# Side-chain replacements at a nanobody interface with ParE

A phenylalanine on a target helix, grouped with methionine, leucine and valine side chains, marks the site examined here. The target is the plasmid stabilization system protein ParE from Burkholderiales, and the binder is a 125-residue nanobody. All structures and binding outcomes are computed predictions, and none comes from an experiment.

Target sequence: MAALQWYLSDGGPAVAARFGQAVEQATQLLASMPQLGTPSHASPTRGWPLKRFPFTLVYRVQGERLTVIAVAHQSREPGYWVGRG

Starting nanobody: DVQLVESGGGLVQPGGSLRLSCAASGFTFSRSMMGWFRQAPGKEREFIGAIDANGRIEYYADSEQGRFTISRDNSKNTLYLQMNSLRPEDTAVYYCAKTKSKIFGPFSEGSYDYWGQGTLVTVSS

Structure prediction before any mutation:
Amino acid sequence: MAALQWYLSDGGPAVAARFGQAVEQATQLLASMPQLGTPSHASPTRGWPLKRFPFTLVYRVQGERLTVIAVAHQSREPGYWVGRG
Amino acid sequence: DVQLVESGGGLVQPGGSLRLSCAASGFTFSRSMMGWFRQAPGKEREFIGAIDANGRIEYYADSEQGRFTISRDNSKNTLYLQMNSLRPEDTAVYYCAKTKSKIFGPFSEGSYDYWGQGTLVTVSS
Repeated sequence: MAALQWYLSDGGPAVAARFGQAVEQATQLLASMPQLGTPSHASPTRGWPLKRFPFTLVYRVQGERLTVIAVAHQSREPGYWVGRG
Repeated sequence: DVQLVESGGGLVQPGGSLRLSCAASGFTFSRSMMGWFRQAPGKEREFIGAIDANGRIEYYADSEQGRFTISRDNSKNTLYLQMNSLRPEDTAVYYCAKTKSKIFGPFSEGSYDYWGQGTLVTVSS
């Protein structure tokens, strides 16, 4: 979240609003079609890159529940979130 | 009037656990996305996590590293935060918050229009 909070703070309220809408749209889609994200071999998580933002949603699905466990900056080392799940 | 009242804070040793509660009234809790934030002394308020109205979609800040679990019980109008493996840097006032009726996503304070008064969590040996 530190990289995300810096990004949104630097971009201002309009960027933050557009980012929030992108996350909402993505999570609604992934809740209905959870297999669309790219699976990780190291954990039961999947990734979904957010269009026009340098972030990937890292999420897990258990039954009907979608859990977003990280919003990872795309320059961060993959797998830093593995301890969550 | 919208009211959010946090409870369950206190003093806990490193490695310990706490469960925070947020009692909600004055709005339709079951139709609202809810969030948890915290504010450590001298720092800005920090997003912890959020949960959609029916509990289907949960969001977490990557800084908590899987130690916190958000949940809700719509029959009791109550939001929860289970905190495990607590560390001294988790010392903060913890706030629950209700999102605005329009969707702005859960990550920014600006997405929330009502806040509780907070409950203090102190993690110290």

Residues are numbered sequentially along each chain, without an antibody numbering scheme. Each mutant is made from the template, the best design so far, and compared with it.

In the starting design, CDR2 and the adjoining framework pair with a ParE strand, through backbone hydrogen bonds from binder R56, E58 and Y60 to target L66 and V68. In CDR3, F107 rests against target M1, L4, F19, V23 and V71.

## The CDR2 strand and the CDR3 loop

E58I+F104P+G110R is predicted to strengthen binding and becomes the template. Binder position 58 trades a salt bridge with target R65 for packing against that residue, losing its contact with T67 but keeping its backbone hydrogen bonds. In CDR3, P104 meets target A16 where F104 met A17, and R110 grazes target L8 and S9. Isoleucine suits an extended strand and proline may stiffen the loop, but this mutant cannot separate the three contributions.

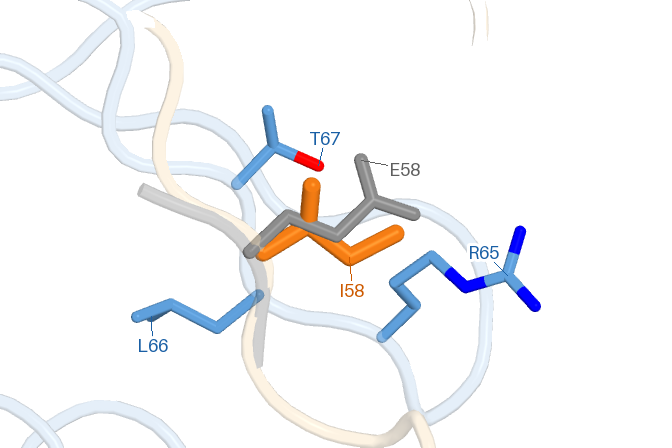
E58I beside target R65, L66 and T67, with the old side chain gray, the new one orange and target residues blue. Here and below, any dashes link polar atoms that lie close in one sampled model; a bond that most other predictions lack is treated as absent in the text.

I57Q is predicted to weaken binding sharply. Binder I57 lies against T27 on a target helix, whereas the mutant cannot be placed reliably on ParE. A flexible, polar amide probably substitutes poorly for compact nonpolar packing.

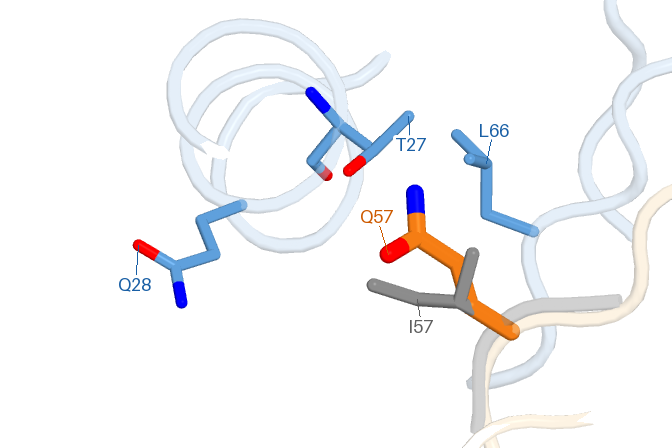
I57Q laid onto the template's pose, with target T27, Q28 and L66.

With I57N, predicted binding is also far weaker. The shorter amide yields no dependable binding arrangement either, which suggests that the contact with target T27 needs more than a side chain of about the same size.

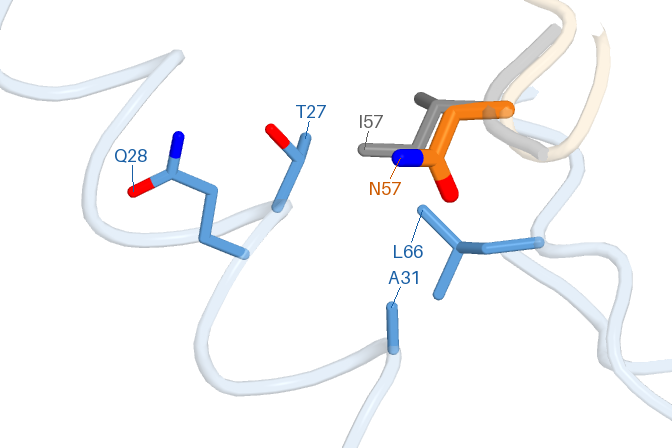
I57N laid onto the template's pose, with target T27, Q28, A31 and L66.

F107E is predicted to weaken binding greatly. The template's ring contacts target M1, L4, F19, V23 and V71, while its backbone hydrogen-bonds to target Q5. The mutant's position is uncertain, plausibly because burying a carboxylate among these hydrophobic side chains is costly.

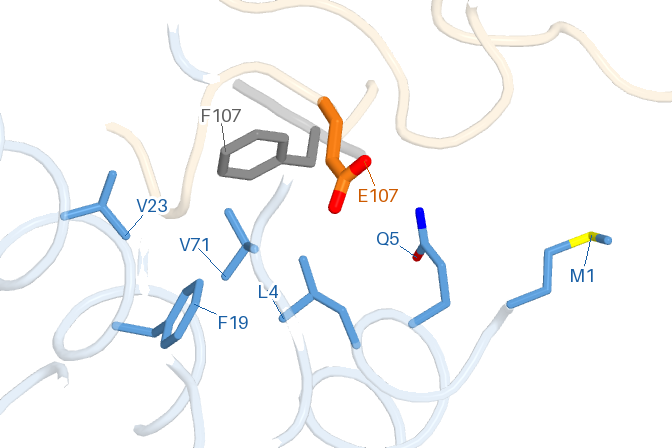
F107E with target M1, L4, Q5, F19, V23 and V71.

For I57L+P104D+G105R, the prediction is much weaker binding. In the template, I57 contacts target T27, P104 contacts target A16 and G105 brushes target G20; the mutant forms no convincing complex. Altered branching at 57, two new charges or the loss of proline and glycine from the loop could each be responsible.

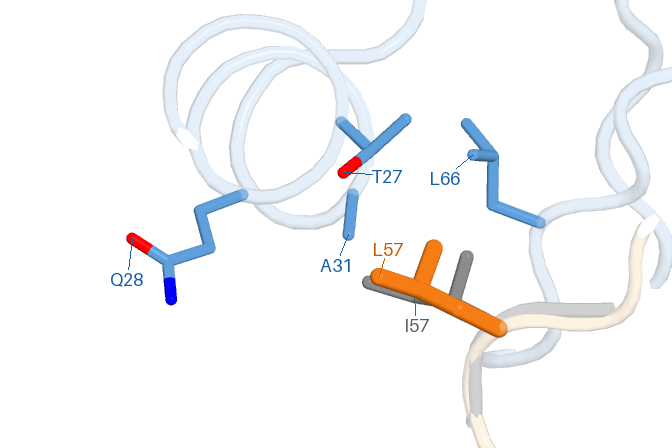
I57L laid onto the template's pose, with target T27, Q28, A31 and L66.

I58H is predicted to weaken binding severely. Binder I58 leans on target R65 and pairs with the backbone of L66 and V68, but histidine leaves the docking unresolved. Its polar ring may fit less well beside the arginine and give the strand less support.

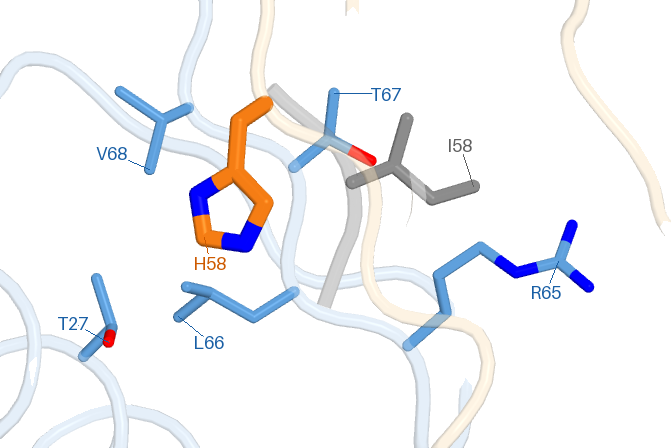
I58H laid onto the template's pose, with target T27, R65, L66, T67 and V68.

I58L likewise weakens predicted binding by a wide margin. No reliable arrangement replaces the template's strand pairing and contact with target R65. Because leucine matches isoleucine in size and is similarly hydrophobic, the result points to shape: isoleucine branches at the β-carbon, which favors an extended backbone.

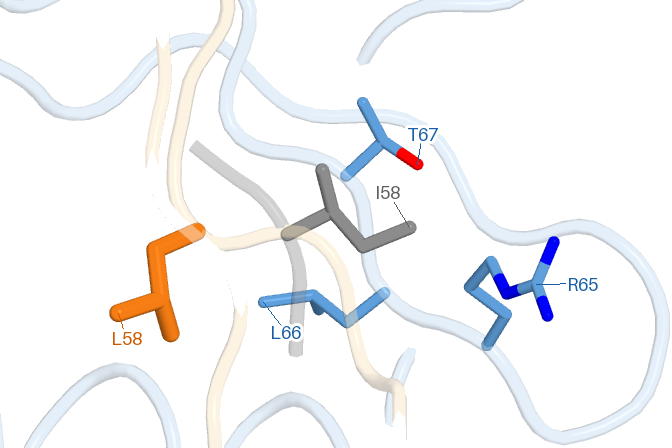
I58L laid onto the template's pose, with target R65, L66 and T67.

I57T is predicted to weaken binding, though less drastically than either amide. Its placement is again too uncertain to show whether packing against target T27 survives. Threonine retains β-branching but is smaller and more polar, so both shape and nonpolar surface probably count here.

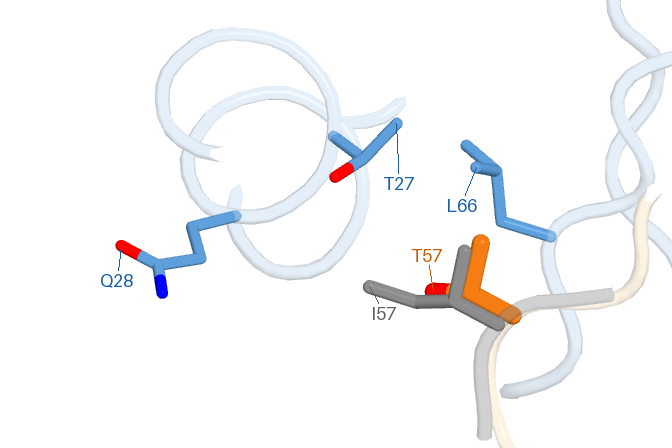
I57T with target T27, Q28 and L66.

## The CDR3 flank and the paired strand

E109S is predicted to strengthen binding and is carried forward. Neither side chain holds a lasting contact with ParE. Elsewhere, binder I57 gains packing against target A31, and binder P104 leaves target A16. An indirect effect of removing the charge is possible, but the contacts do not establish a cause.

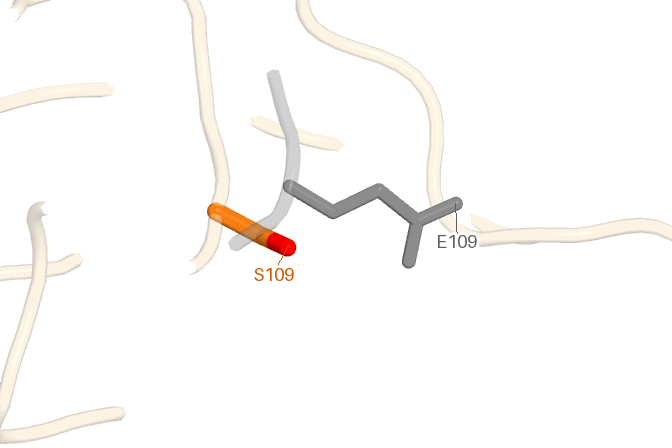
E109S, with no target residue close enough to be drawn.

I58S+Y59W+G105N is predicted to weaken binding substantially. Binder S58 keeps the backbone pairing and hydrogen-bonds to target T67, but gives up packing against R65. Binder W59 still meets target T27 and V68, yet lacks the tyrosine's hydrogen bond to T27 and its contact with V23. Binder N105 only skims target L8, A16, F19 and G20. Meanwhile, binder I57 gains target L66 and binder D62 loses target A70. The losses at 58 and 59 are plausible causes, although neither is isolated.

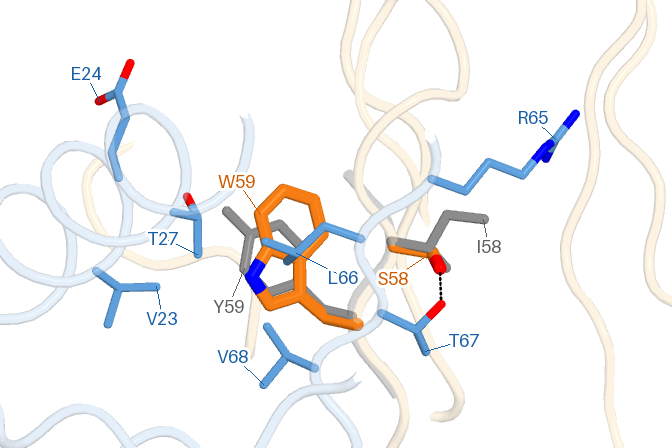
I58S+Y59W with target V23, E24, T27, R65, L66, T67 and V68.

On the template that now carries S109, I58L again gives far weaker predicted binding. This time the complex is interpretable: L58 keeps the backbone hydrogen bonds and touches target T67 as well as R65. These contacts do not explain the loss, leaving strand preference as a possible reason.

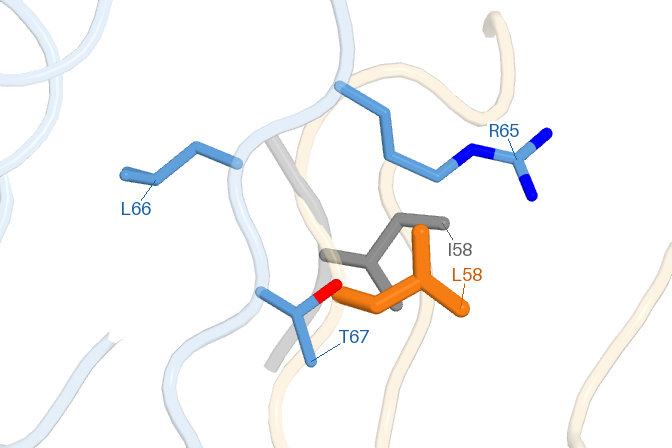
I58L with target R65, L66 and T67.

R110G leaves predicted binding essentially unchanged, and the template keeps R110. The arginine has only a glancing contact with target P13, and glycine has no persistent one. This reversal suggests that the earlier G110R replacement contributes little to the present template.

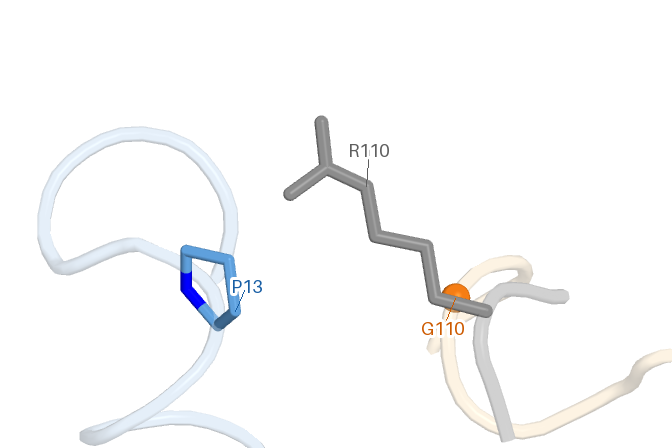
R110G with target P13.

## The center of CDR3

F107Y is predicted to strengthen binding and enters the template. Tyrosine preserves the ring's contacts with target L4, F19, V23 and V71 and also reaches M1, which F107 no longer touches in the preceding template. Slightly fuller coverage of this patch may explain the gain; no hydrogen bond from the hydroxyl to ParE is evident.

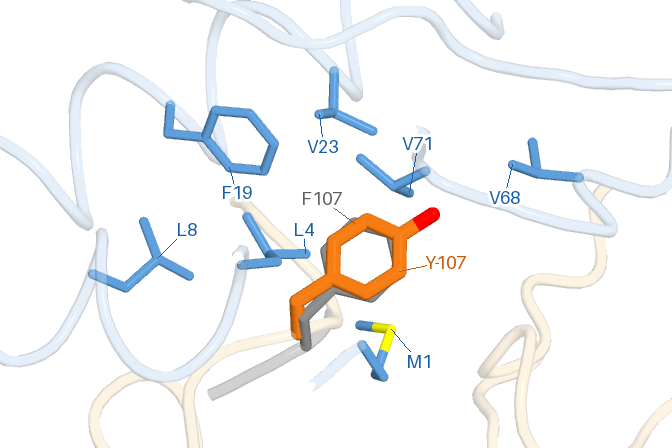
F107Y with target M1, L4, L8, F19, V23, V68 and V71.

I103V makes no appreciable difference to predicted binding and is not retained. Neither residue steadily engages ParE, consistent with the small effect of shortening this side chain. A new hydrogen bond from the backbone of binder G105 to target E24 brings no clear benefit.

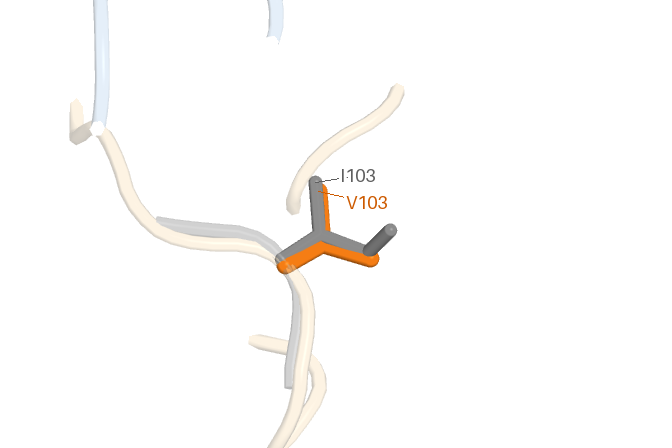
I103V, with no target residue near enough to be shown.

## Position 56 and the CDR3 contacts

R56Y+P106A+S108Y is predicted to weaken binding markedly. Binder Y56 maintains the backbone bond to target L66, and A106 loses the proline's faint contact with target V23. Binder Y108 packs against target L8 and A16, where serine only grazed L8. Elsewhere, binder D62 gains a backbone hydrogen bond to target R84, but binder F47 loses target M1 and binder I57 loses target Q28 and A31. Together, the replacements may shift the nanobody away from its established packing.

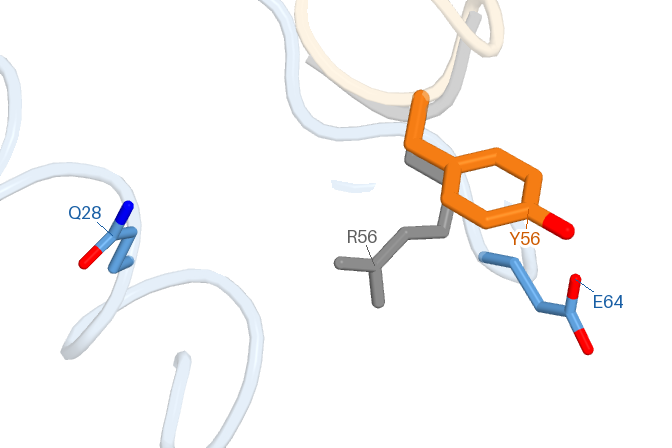
R56Y with target Q28 and E64.

R56W weakens predicted binding. The backbone bond to target L66 persists, and binder D62 gains a hydrogen bond to the backbone of target V71, so the contacts offer no explanation. A flexible, positive side chain may suit the neighborhood of target E64 better than a bulky ring.

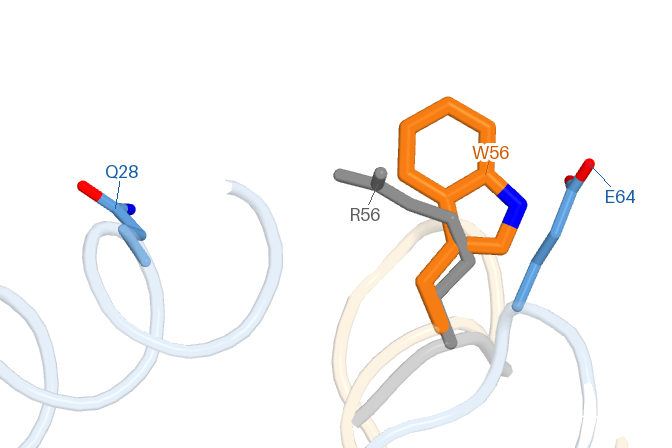
R56W with target Q28 and E64.

With S108V, predicted binding stays about the same, and the template retains serine. Both side chains only brush target L8, so valine's nonpolar surface appears to go unused. Binder F47 loses its contact with target M1 at no evident cost.

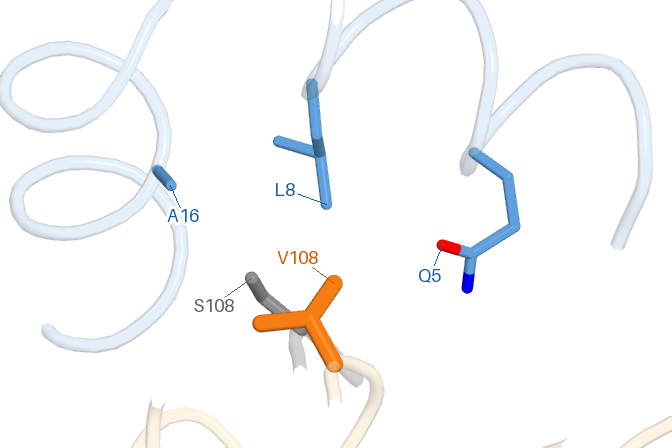
S108V with target Q5, L8 and A16.

G105N+Y107L+R110V is predicted to weaken binding greatly. In the template, G105 skims target G20, Y107 covers the patch around target F19, and R110 lies against target G12 and hydrogen-bonds to its backbone. The mutant has no trustworthy placement. Loss of the aromatic ring would fit the F107E result, but G105N also occurs in another strongly disfavored mutant, so the cause remains open.

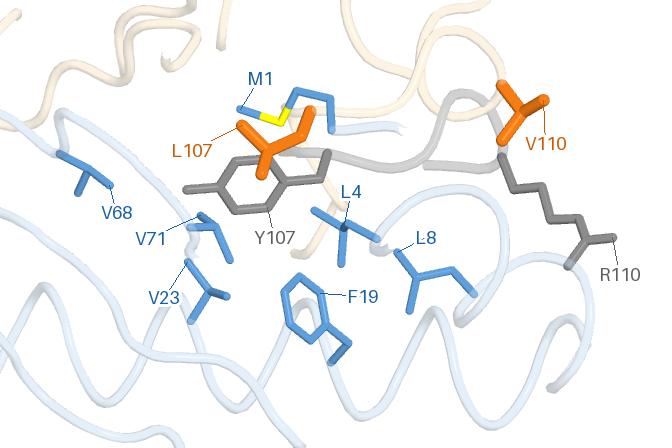
Y107L+R110V with target M1, L4, L8, F19, V23, V68 and V71.

R110G, repeated on the template with Y107, has little effect on predicted binding and is not adopted. It removes both the packing and the hydrogen bond at target G12, and binder F47 loses target M1. The arginine's contacts may gain too little to outweigh the cost of ordering a long, hydrated side chain.

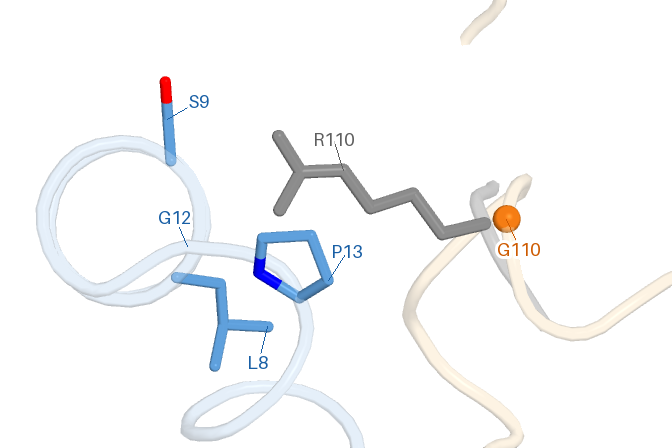
R110G with target L8, S9, G12 and P13.

## The whole interface

The best design carries E58I+F104P+F107Y+E109S+G110R. It is predicted to bind much more strongly than the starting nanobody, with moderate confidence in the modelled interface.

Final nanobody: DVQLVESGGGLVQPGGSLRLSCAASGFTFSRSMMGWFRQAPGKEREFIGAIDANGRIIYYADSEQGRFTISRDNSKNTLYLQMNSLRPEDTAVYYCAKTKSKIPGPYSSRSYDYWGQGTLVTVSS

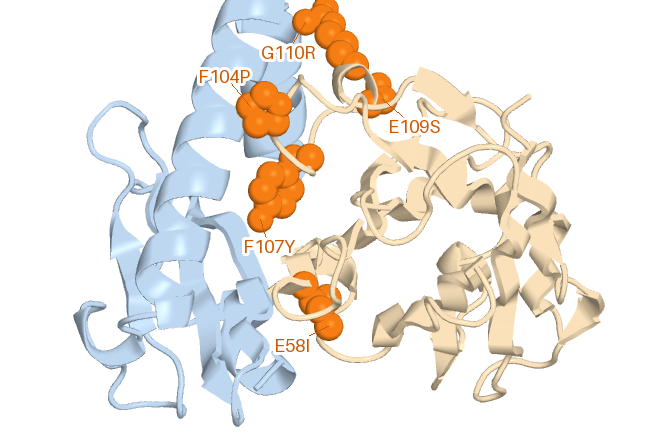
The final complex, with ParE pale blue, the nanobody pale orange and side chains that differ from the start as orange spheres.

The predictions favor a binder that pairs its backbone with target L66 and V68 and sets an aromatic ring against the hydrophobic patch around target F19. On the binder's strand, they favor nonpolar, β-branched isoleucine at both 57 and 58, facing target T27 and R65 respectively. At binder position 107, tyrosine is preferred to phenylalanine. Arginine fares better than tryptophan at 56, and serine better than glutamate at 109, despite having no steady contact there. Binder Y59 and P104 also pack against ParE, although no single replacement tests either.

The predictions disfavor polar side chains at binder position 57, histidine or even leucine at 58, and a negative charge at 107. Binder positions 103, 108 and 110 tolerate the single replacements tried. An added contact alone is a poor guide to predicted binding, and the favored designs preserve both the isoleucine-bearing strand and the aromatic packing.